Swapping side chains on a nanobody against TonB

A tryptophan sits in a helix of the energy transducer TonB from Sphingosinithalassobacter, just past a strand and a short loop. This region is the site considered here, and the binder is a nanobody of 118 residues. All structures and binding outcomes come from a computer model, and none has been measured in the laboratory.

The target, possibly a single domain of the protein: MLIASLLILATQDAAAAATPIDQAKWITAAQYPQGARDAGEEGTVGYVLLVDAEGKVTNCAISRPTRSWRLDTATCRILRERARFTPARDAQGRAVPGRFEGAFTWQLAR

The starting nanobody: QVQLQESGGGLVQAGGSLRLSCAASGTILSDNLVGWYRQAPGKEREFVATIHRGDITDYADSVKGRFTISRDNAKNTVYLQMNSLKPEDTAVYYCAVIEYRRGGRYYWGQGTQVTVSS

This is the structural model for those sequences.
């Protein structure tokens, strides 16, 4: 209904896309969940972030899970806390909500 | 509110078969990623199988060839067919959905017990 229409509009047609700030620093090796480390769980997670006009994450969705619910849950928890963006901009240069699709590989040292 | 209800667990002898069901309300399973996970006593909950949009599936190596995940979109239900069951398959089996519109969170059912006797 109207709420669904507003969400669709919030995800479309930015003239400049939301751009990550320091993406390589968002998830670090120290944040590997202990249960996943102990179980030897690894994988590449795909995600979608909704980003507000201030460049902060307002929602995180897993678009491609790992086989580990721990890694998937940790990914969105960390990204909601630490991911930051230059916000999307419309054709008039105004900051607007946007979305960002990305991936991260959880890999244990060998 | 997303609710998942597993059913179909029970006691079965090794070599036997069971089919688990996961019925959902408050979400459309065919629009989302759905999976089965299991937890044996004293162990961590582990991956068993997932089904994606387009019926793309993935399985843990320990169950591949024996377990099949499928769904019935008309019933908003996902199944796990478990064949050639082994005592090491004994666990509580959980259905989970990753709702794309709800923050990347897993929503879990309450679990159903599967016990495989020798």
């Amino acid at each position: 209904m109207l709420i669904a229409s507003l969400l669709i509009l919030a995800t479309q047609d930015a003239a400049a896309a939301a751009t990550p700030i320091d993406q390589a620093k968002w998830i670090t090796a120290a944040q590997y969940p202990q249960g996943a480390r102990d179980a030897g769980e690894e994988g590449t997670v795909g995600y979608v972030l909704l980003v507000d006009a201030e460049g902060k994450v307002t929602n995180c969705a897993i678009s491609r899970p790992t086989r580990s619910w721990r890694l998937d849950t940790a990914t969105c928890r960390i990204l909601r806390e630490r991911a930051r963006f230059t916000p999307a901009r419309d054709a008039q240069g105004r900051a607007v909500p946007g979305r960002f699709e990305g991936a991260f590989t959880w890999q244990l040292a060998r | 509110q997303v609710q998942l209800q597993e059913s179909g667990g029970g006691l079965v002898q090794a070599g036997g078969s069971l089919r688990l069901s996961c019925a959902a309300s408050g979400t459309i399973l065919s629009d989302n990623l759905v999976g089965w996970y299991r937890q044996a006593p004293g162990k961590e909950r582990e991956f068993v199988a997932t089904i994606h949009r387009g019926d793309i599936t993935d399985y843990a190596d320990s169950v591949k060839g024996r377990f099949t995940i499928s769904r019935d979109n008309a019933k908003n239900t996902v199944y796990l067919q478990m064949n050639s069951l082994k005592p090491e398959d004994t666990a509580v089996y959980y259905c989970a959905v990753i709702e794309y519109r709800r923050g990347g969170r897993y929503y879990w059912g309450q679990g159903t017990q599967v016990t495989v006797s020798s």

Numbering runs sequentially along each chain and follows no antibody scheme. Every swap is in the nanobody, whose binding loops are CDR1, CDR2 and CDR3. Each mutant is made from and compared with the current lead, initially the starting nanobody, which the model cannot place reliably on TonB.

Mutant 1. H52K puts lysine in place of a CDR2 histidine with no established contacts. Predicted binding is about the same. The nanobody still has no settled position, and the swap is dropped.

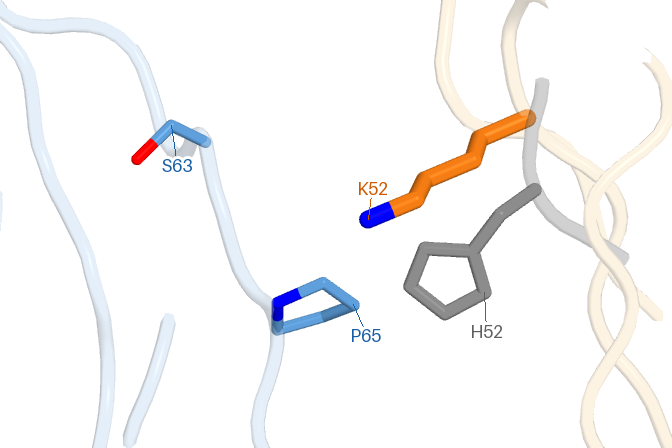
H52K is shown with the old side chain in gray, the new one in orange, and target S63 and P65 in blue. Here and below, any dashes link polar atoms that lie close in one sampled model; the text goes by what most predictions agree on, which may be fewer bonds.

Mutant 2. R101G removes a long, positive side chain from CDR3, again with no known partner. This is expected to neither help nor hurt. The placement remains uncertain, and R101 stays.

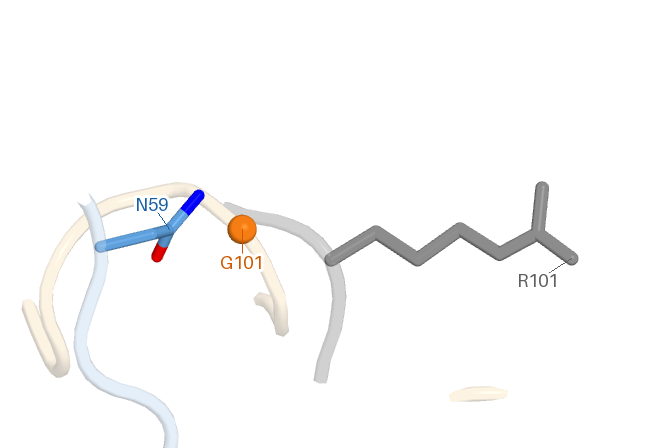
R101G is shown with target N59.

Mutant 3. Y59L trades a CDR2 tyrosine, whose contacts are undefined, for leucine. The mutant is about as likely to bind, by the model. No dependable interface appears, so the current lead stands.

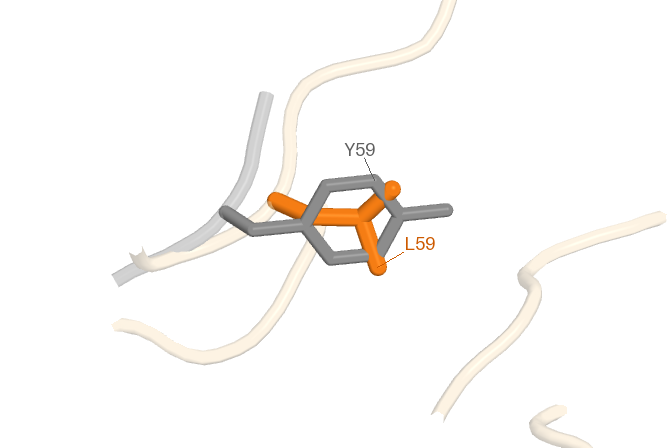
Y59L is shown with no target residue near enough to draw.

Mutant 4. I28T in CDR1 is combined with R101G, neither old residue having an assigned partner. Predicted binding is essentially unchanged, and neither swap is kept. G101 grazes target N59, C60 and A61 while T28 finds no lasting contact, apparently too little to matter.

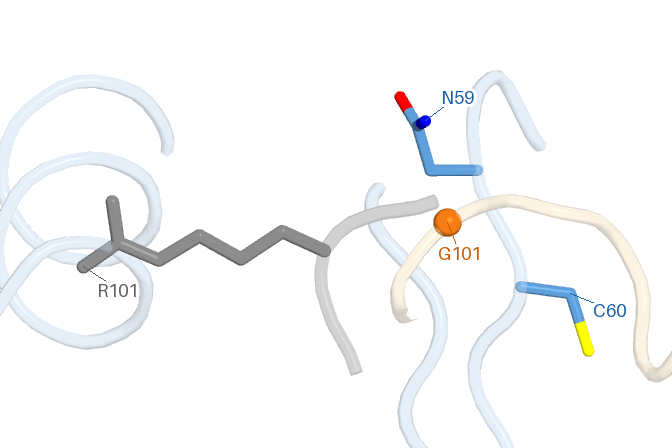
R101G is shown with target N59 and C60.

Mutant 5. Y106F removes the hydroxyl from a CDR3 tyrosine with no defined contacts. The result is a poorer predicted binder and is set aside. The hydroxyl may form a useful hydrogen bond, but there is no reliable structure to confirm it.

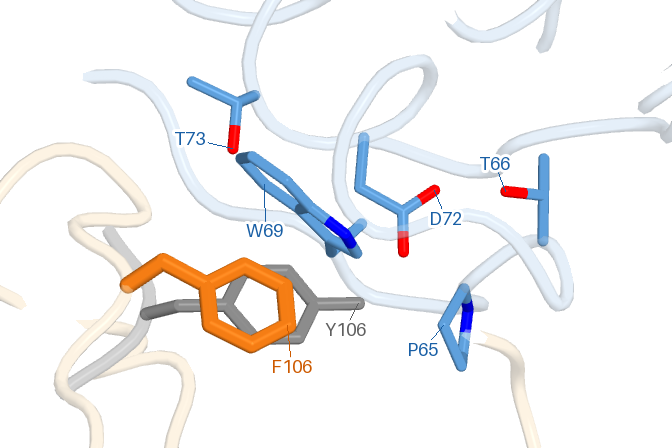
Y106F is shown with target P65, T66, W69, D72 and T73.

Mutant 6. G103N adds a small amide side chain to a CDR3 glycine whose partners are unknown. The swap is expected to make little difference. The complex remains unresolved, and glycine stays.

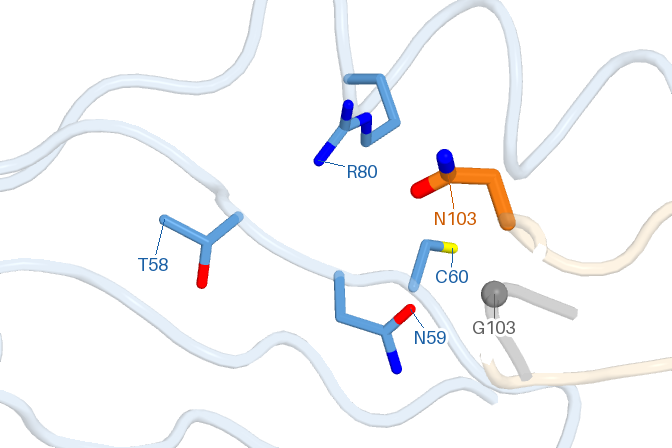
G103N is shown with target T58, N59, C60 and R80.

Mutant 7. L33P replaces a CDR1 leucine, also without established contacts, with proline. This is expected to be a far stronger binder and becomes the current lead. The nanobody now takes a definite position, with P33 resting against P65 in the target's loop. Proline offers a compact nonpolar surface and restricts the backbone, so it may both fit its partner and steady CDR1.

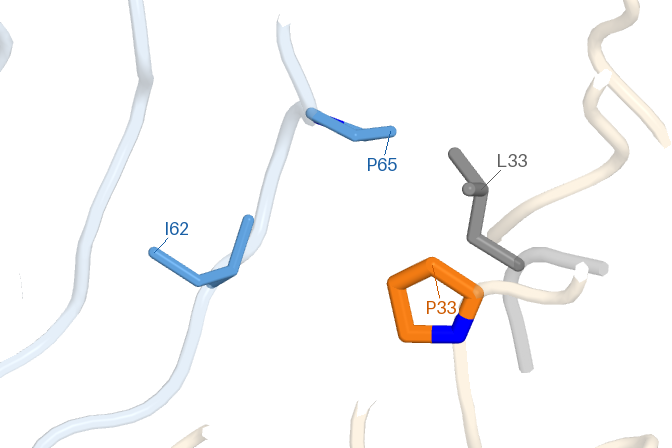
L33P is shown with target I62 and P65.

Mutant 8. G103D introduces aspartate where the glycine backbone hydrogen-bonds to target N59. By the model, this mutant is far less likely to bind, and it is discarded. D103 only brushes target N59, C60 and R80. Binder I98 and Y100 gain packing against target P65 and I62, respectively, but binder D61 loses its salt bridge to target R67, and Y100 its backbone bond to N59. In this sequence, the aspartate seems to shift the interface without securing a partner.

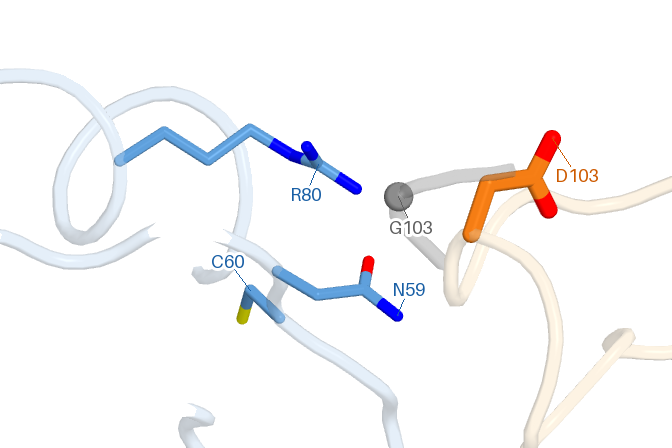
G103D is shown with target N59, C60 and R80.

Mutant 9. G104R puts arginine at a CDR3 glycine that hydrogen-bonds, backbone to backbone, with target C60. The swap is expected to hurt badly and is not kept. The model can no longer place the nanobody, perhaps because close pairing with the target's strand leaves no room for a large side chain.

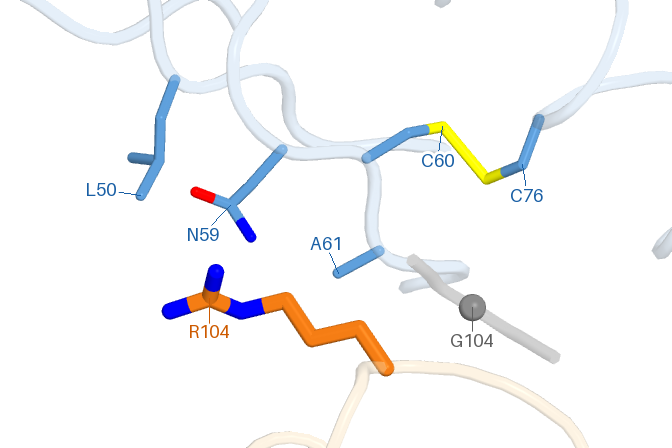
G104R is shown with target L50, N59, C60, A61 and C76.

Mutant 10. R53S in CDR2 and R102Y in CDR3 replace two arginines. R53 skims target M1, L2, I3 and S63, while R102 skims N59. The pair gives a better predicted binder, which becomes the current lead. S53 and Y102 touch S63 and N59 only lightly, and binder T50 now packs against target P65. Shedding positive charge may suit this arginine-rich site, though neither swap can be credited alone.

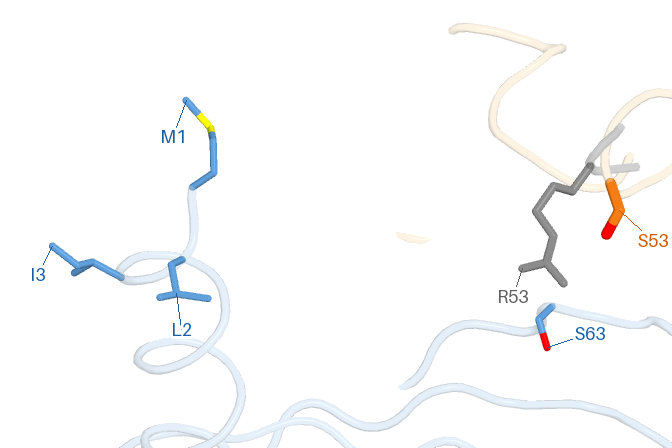
R53S is shown with target M1, L2, I3 and S63.

Mutant 11. G103D is made on the current lead, where the glycine backbone still bonds to target N59. This time it is expected to help, and it is carried forward. D103 hydrogen-bonds to N59 and the backbone of target C60, and it packs against target R80 and forms a salt bridge with it. The swap is the same as in mutant 8, so the difference lies in the background: S53 and Y102, singly or together, probably let the aspartate settle among its partners.

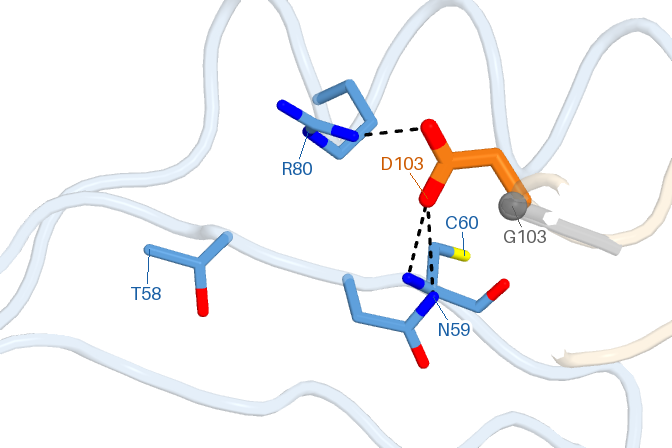
G103D is shown with target T58, N59, C60 and R80.

Mutant 12. Y59H and Y106T replace two tyrosines. The Y59 backbone bonds to target R67, while Y106 lies against W69 and D72 in the target's helix and hydrogen-bonds to D72. The mutant is expected to be a much weaker binder and is dropped. No reliable placement survives. Threonine probably cannot match the reach and broad surface of Y106, but Y59H may share the responsibility.

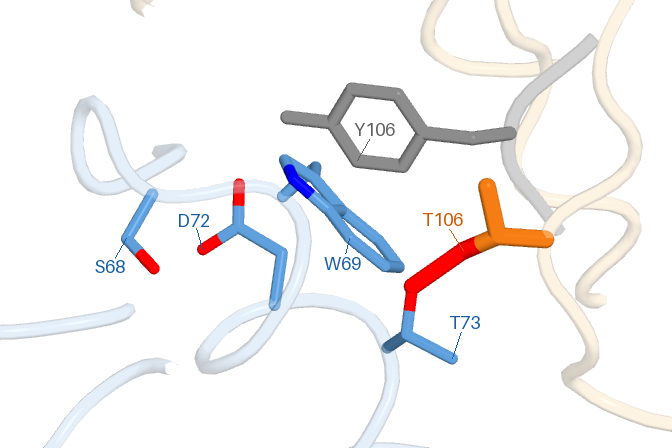
Y106T is shown with target S68, W69, D72 and T73.

Mutant 13. S53I puts a branched, nonpolar side chain where serine lightly touches target S63. Binding is less likely, by the model, so serine stays. I53 has no consistent partner, and the binder loses both T50 packing on target P65 and the D61 salt bridge to target R67. Framework Y37 also moves its hydrogen bond from the backbone of target W69 to that of R67. Isoleucine may nudge the nanobody out of position.

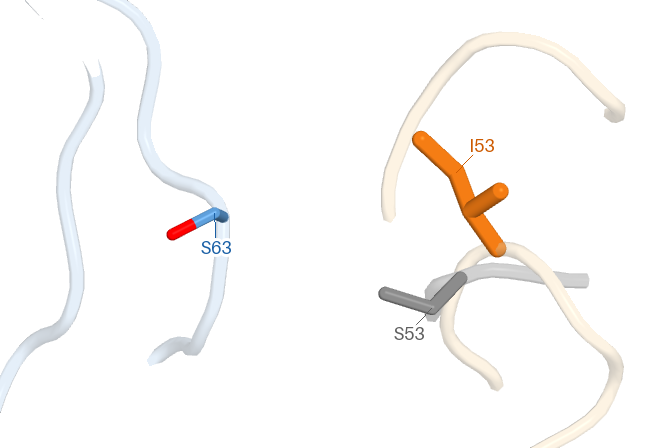
S53I is shown with target S63.

Mutant 14. H52L replaces the histidine that now lies against target R64 and P65. This is a far poorer predicted binder, and the current lead stands. L52 keeps only the P65 contact, and the binder also loses T50 packing, the D61 salt bridge and the Y37 bond to target W69. The flat, polar histidine ring seems to seat CDR2 in a way leucine cannot. The neutral result for H52K came before there was a settled interface to disturb.

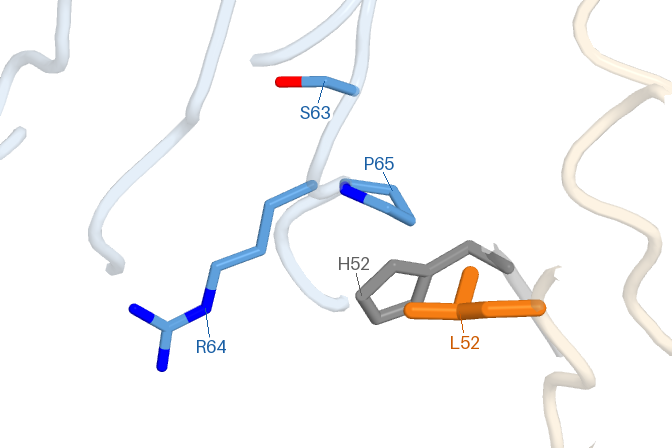
H52L is shown with target S63, R64 and P65.

Mutant 15. D58E and Y59L alter CDR2 neighbors that hold target R67, D58 by a salt bridge and Y59 through its backbone. Together they are expected to hurt severely, and neither is kept. The nanobody's position becomes uncertain. Glutamate preserves the charge but adds length, which may spoil the salt bridge, although the two swaps are not separated in this background.

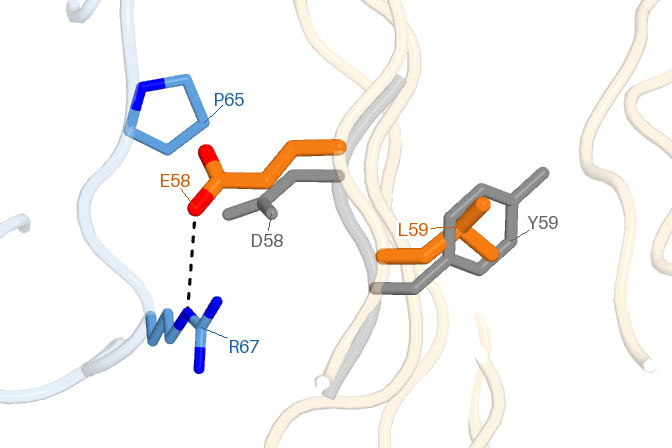
D58E and Y59L are shown with target P65 and R67.

Mutant 16. Y59I changes only the tyrosine whose backbone bonds to target R67. Predicted binding holds about level, and the current lead is retained. I59 makes the same bond, and binder D58 gains packing against R67. A backbone bond need not depend on the ring, which hints that Y106T and D58E were the costlier swaps in mutants 12 and 15.

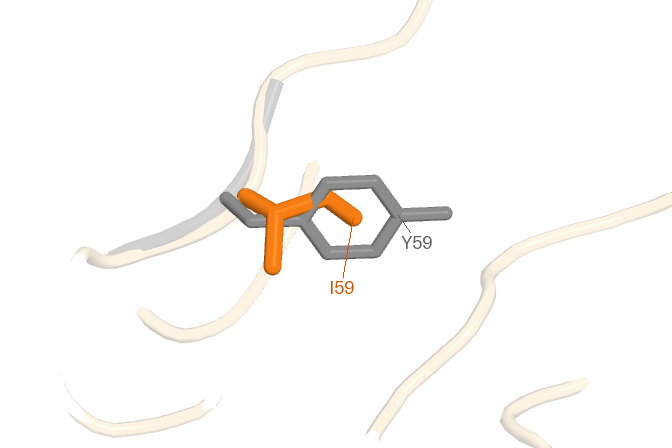
Y59I is shown with no target residue near enough to draw.

Mutant 17. R101T shortens a CDR3 arginine that only grazes target N59. The mutant is expected to be a weaker binder and is set aside. T101 also grazes N59, but binder D103 loses its hydrogen bond to that residue. Since glycine at 101 was neutral in the starting nanobody, the cause may be a change in loop shape from branched threonine more than the lost charge.

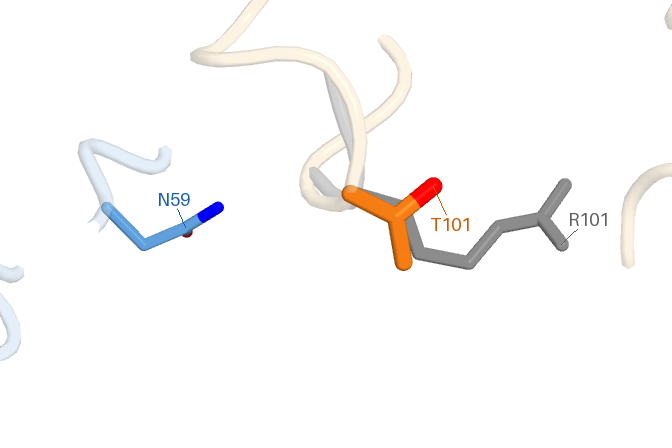
R101T is shown with target N59.

The best design overall is mutant 11, carrying L33P, R53S, R102Y and G103D. It is a far better predicted binder than the start, with a confidently modelled interface.

Its sequence: QVQLQESGGGLVQAGGSLRLSCAASGTILSDNPVGWYRQAPGKEREFVATIHSGDITDYADSVKGRFTISRDNAKNTVYLQMNSLKPEDTAVYYCAVIEYRYDGRYYWGQGTQVTVSS

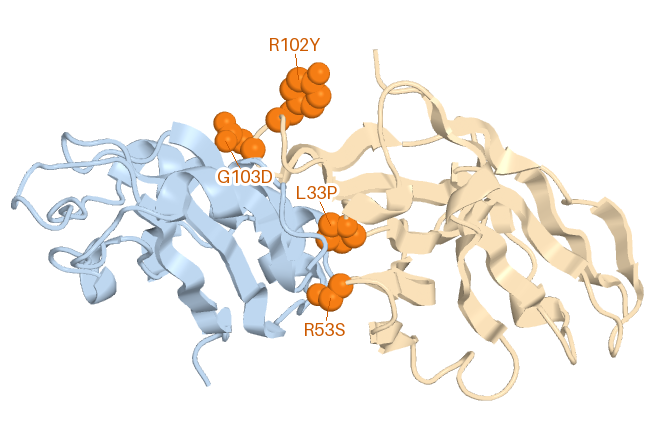
The final complex is shown with the target in pale blue, the binder in pale orange and the side chains that differ from the start as orange spheres.

At the target's loop, the predictions favor compact packing around P65, supplied by binder P33, T50, H52 and I98, with proline preferred to leucine at 33 and histidine to leucine at 52. Target R67 takes salt bridges from binder D58 and D61, packing from F47 and a backbone bond from position 59, where tyrosine and isoleucine both serve. Binder K64 puts a like charge near R67, but no mutant tests its effect.

On the helical side, the modelled interface relies on aromatic rings and acids. Binder Y37, Y106 and W108 surround target W69, Y106 hydrogen-bonds to target D72, and binder E44 pairs with target R70. Along the strand, the backbones of binder Y100 and G104 bond to target N59 and C60. Aspartate at binder position 103 links that strand to target R80, but is favored only in the background carrying S53 and Y102.

The predictions argue against bulk at binder position 104, isoleucine at 53 and threonine at 101, and more tentatively against replacing Y106 or lengthening D58. Overall they favor a binder that fits closely around the target's proline, meets its arginines with well-placed acids and covers its tryptophan with aromatic rings.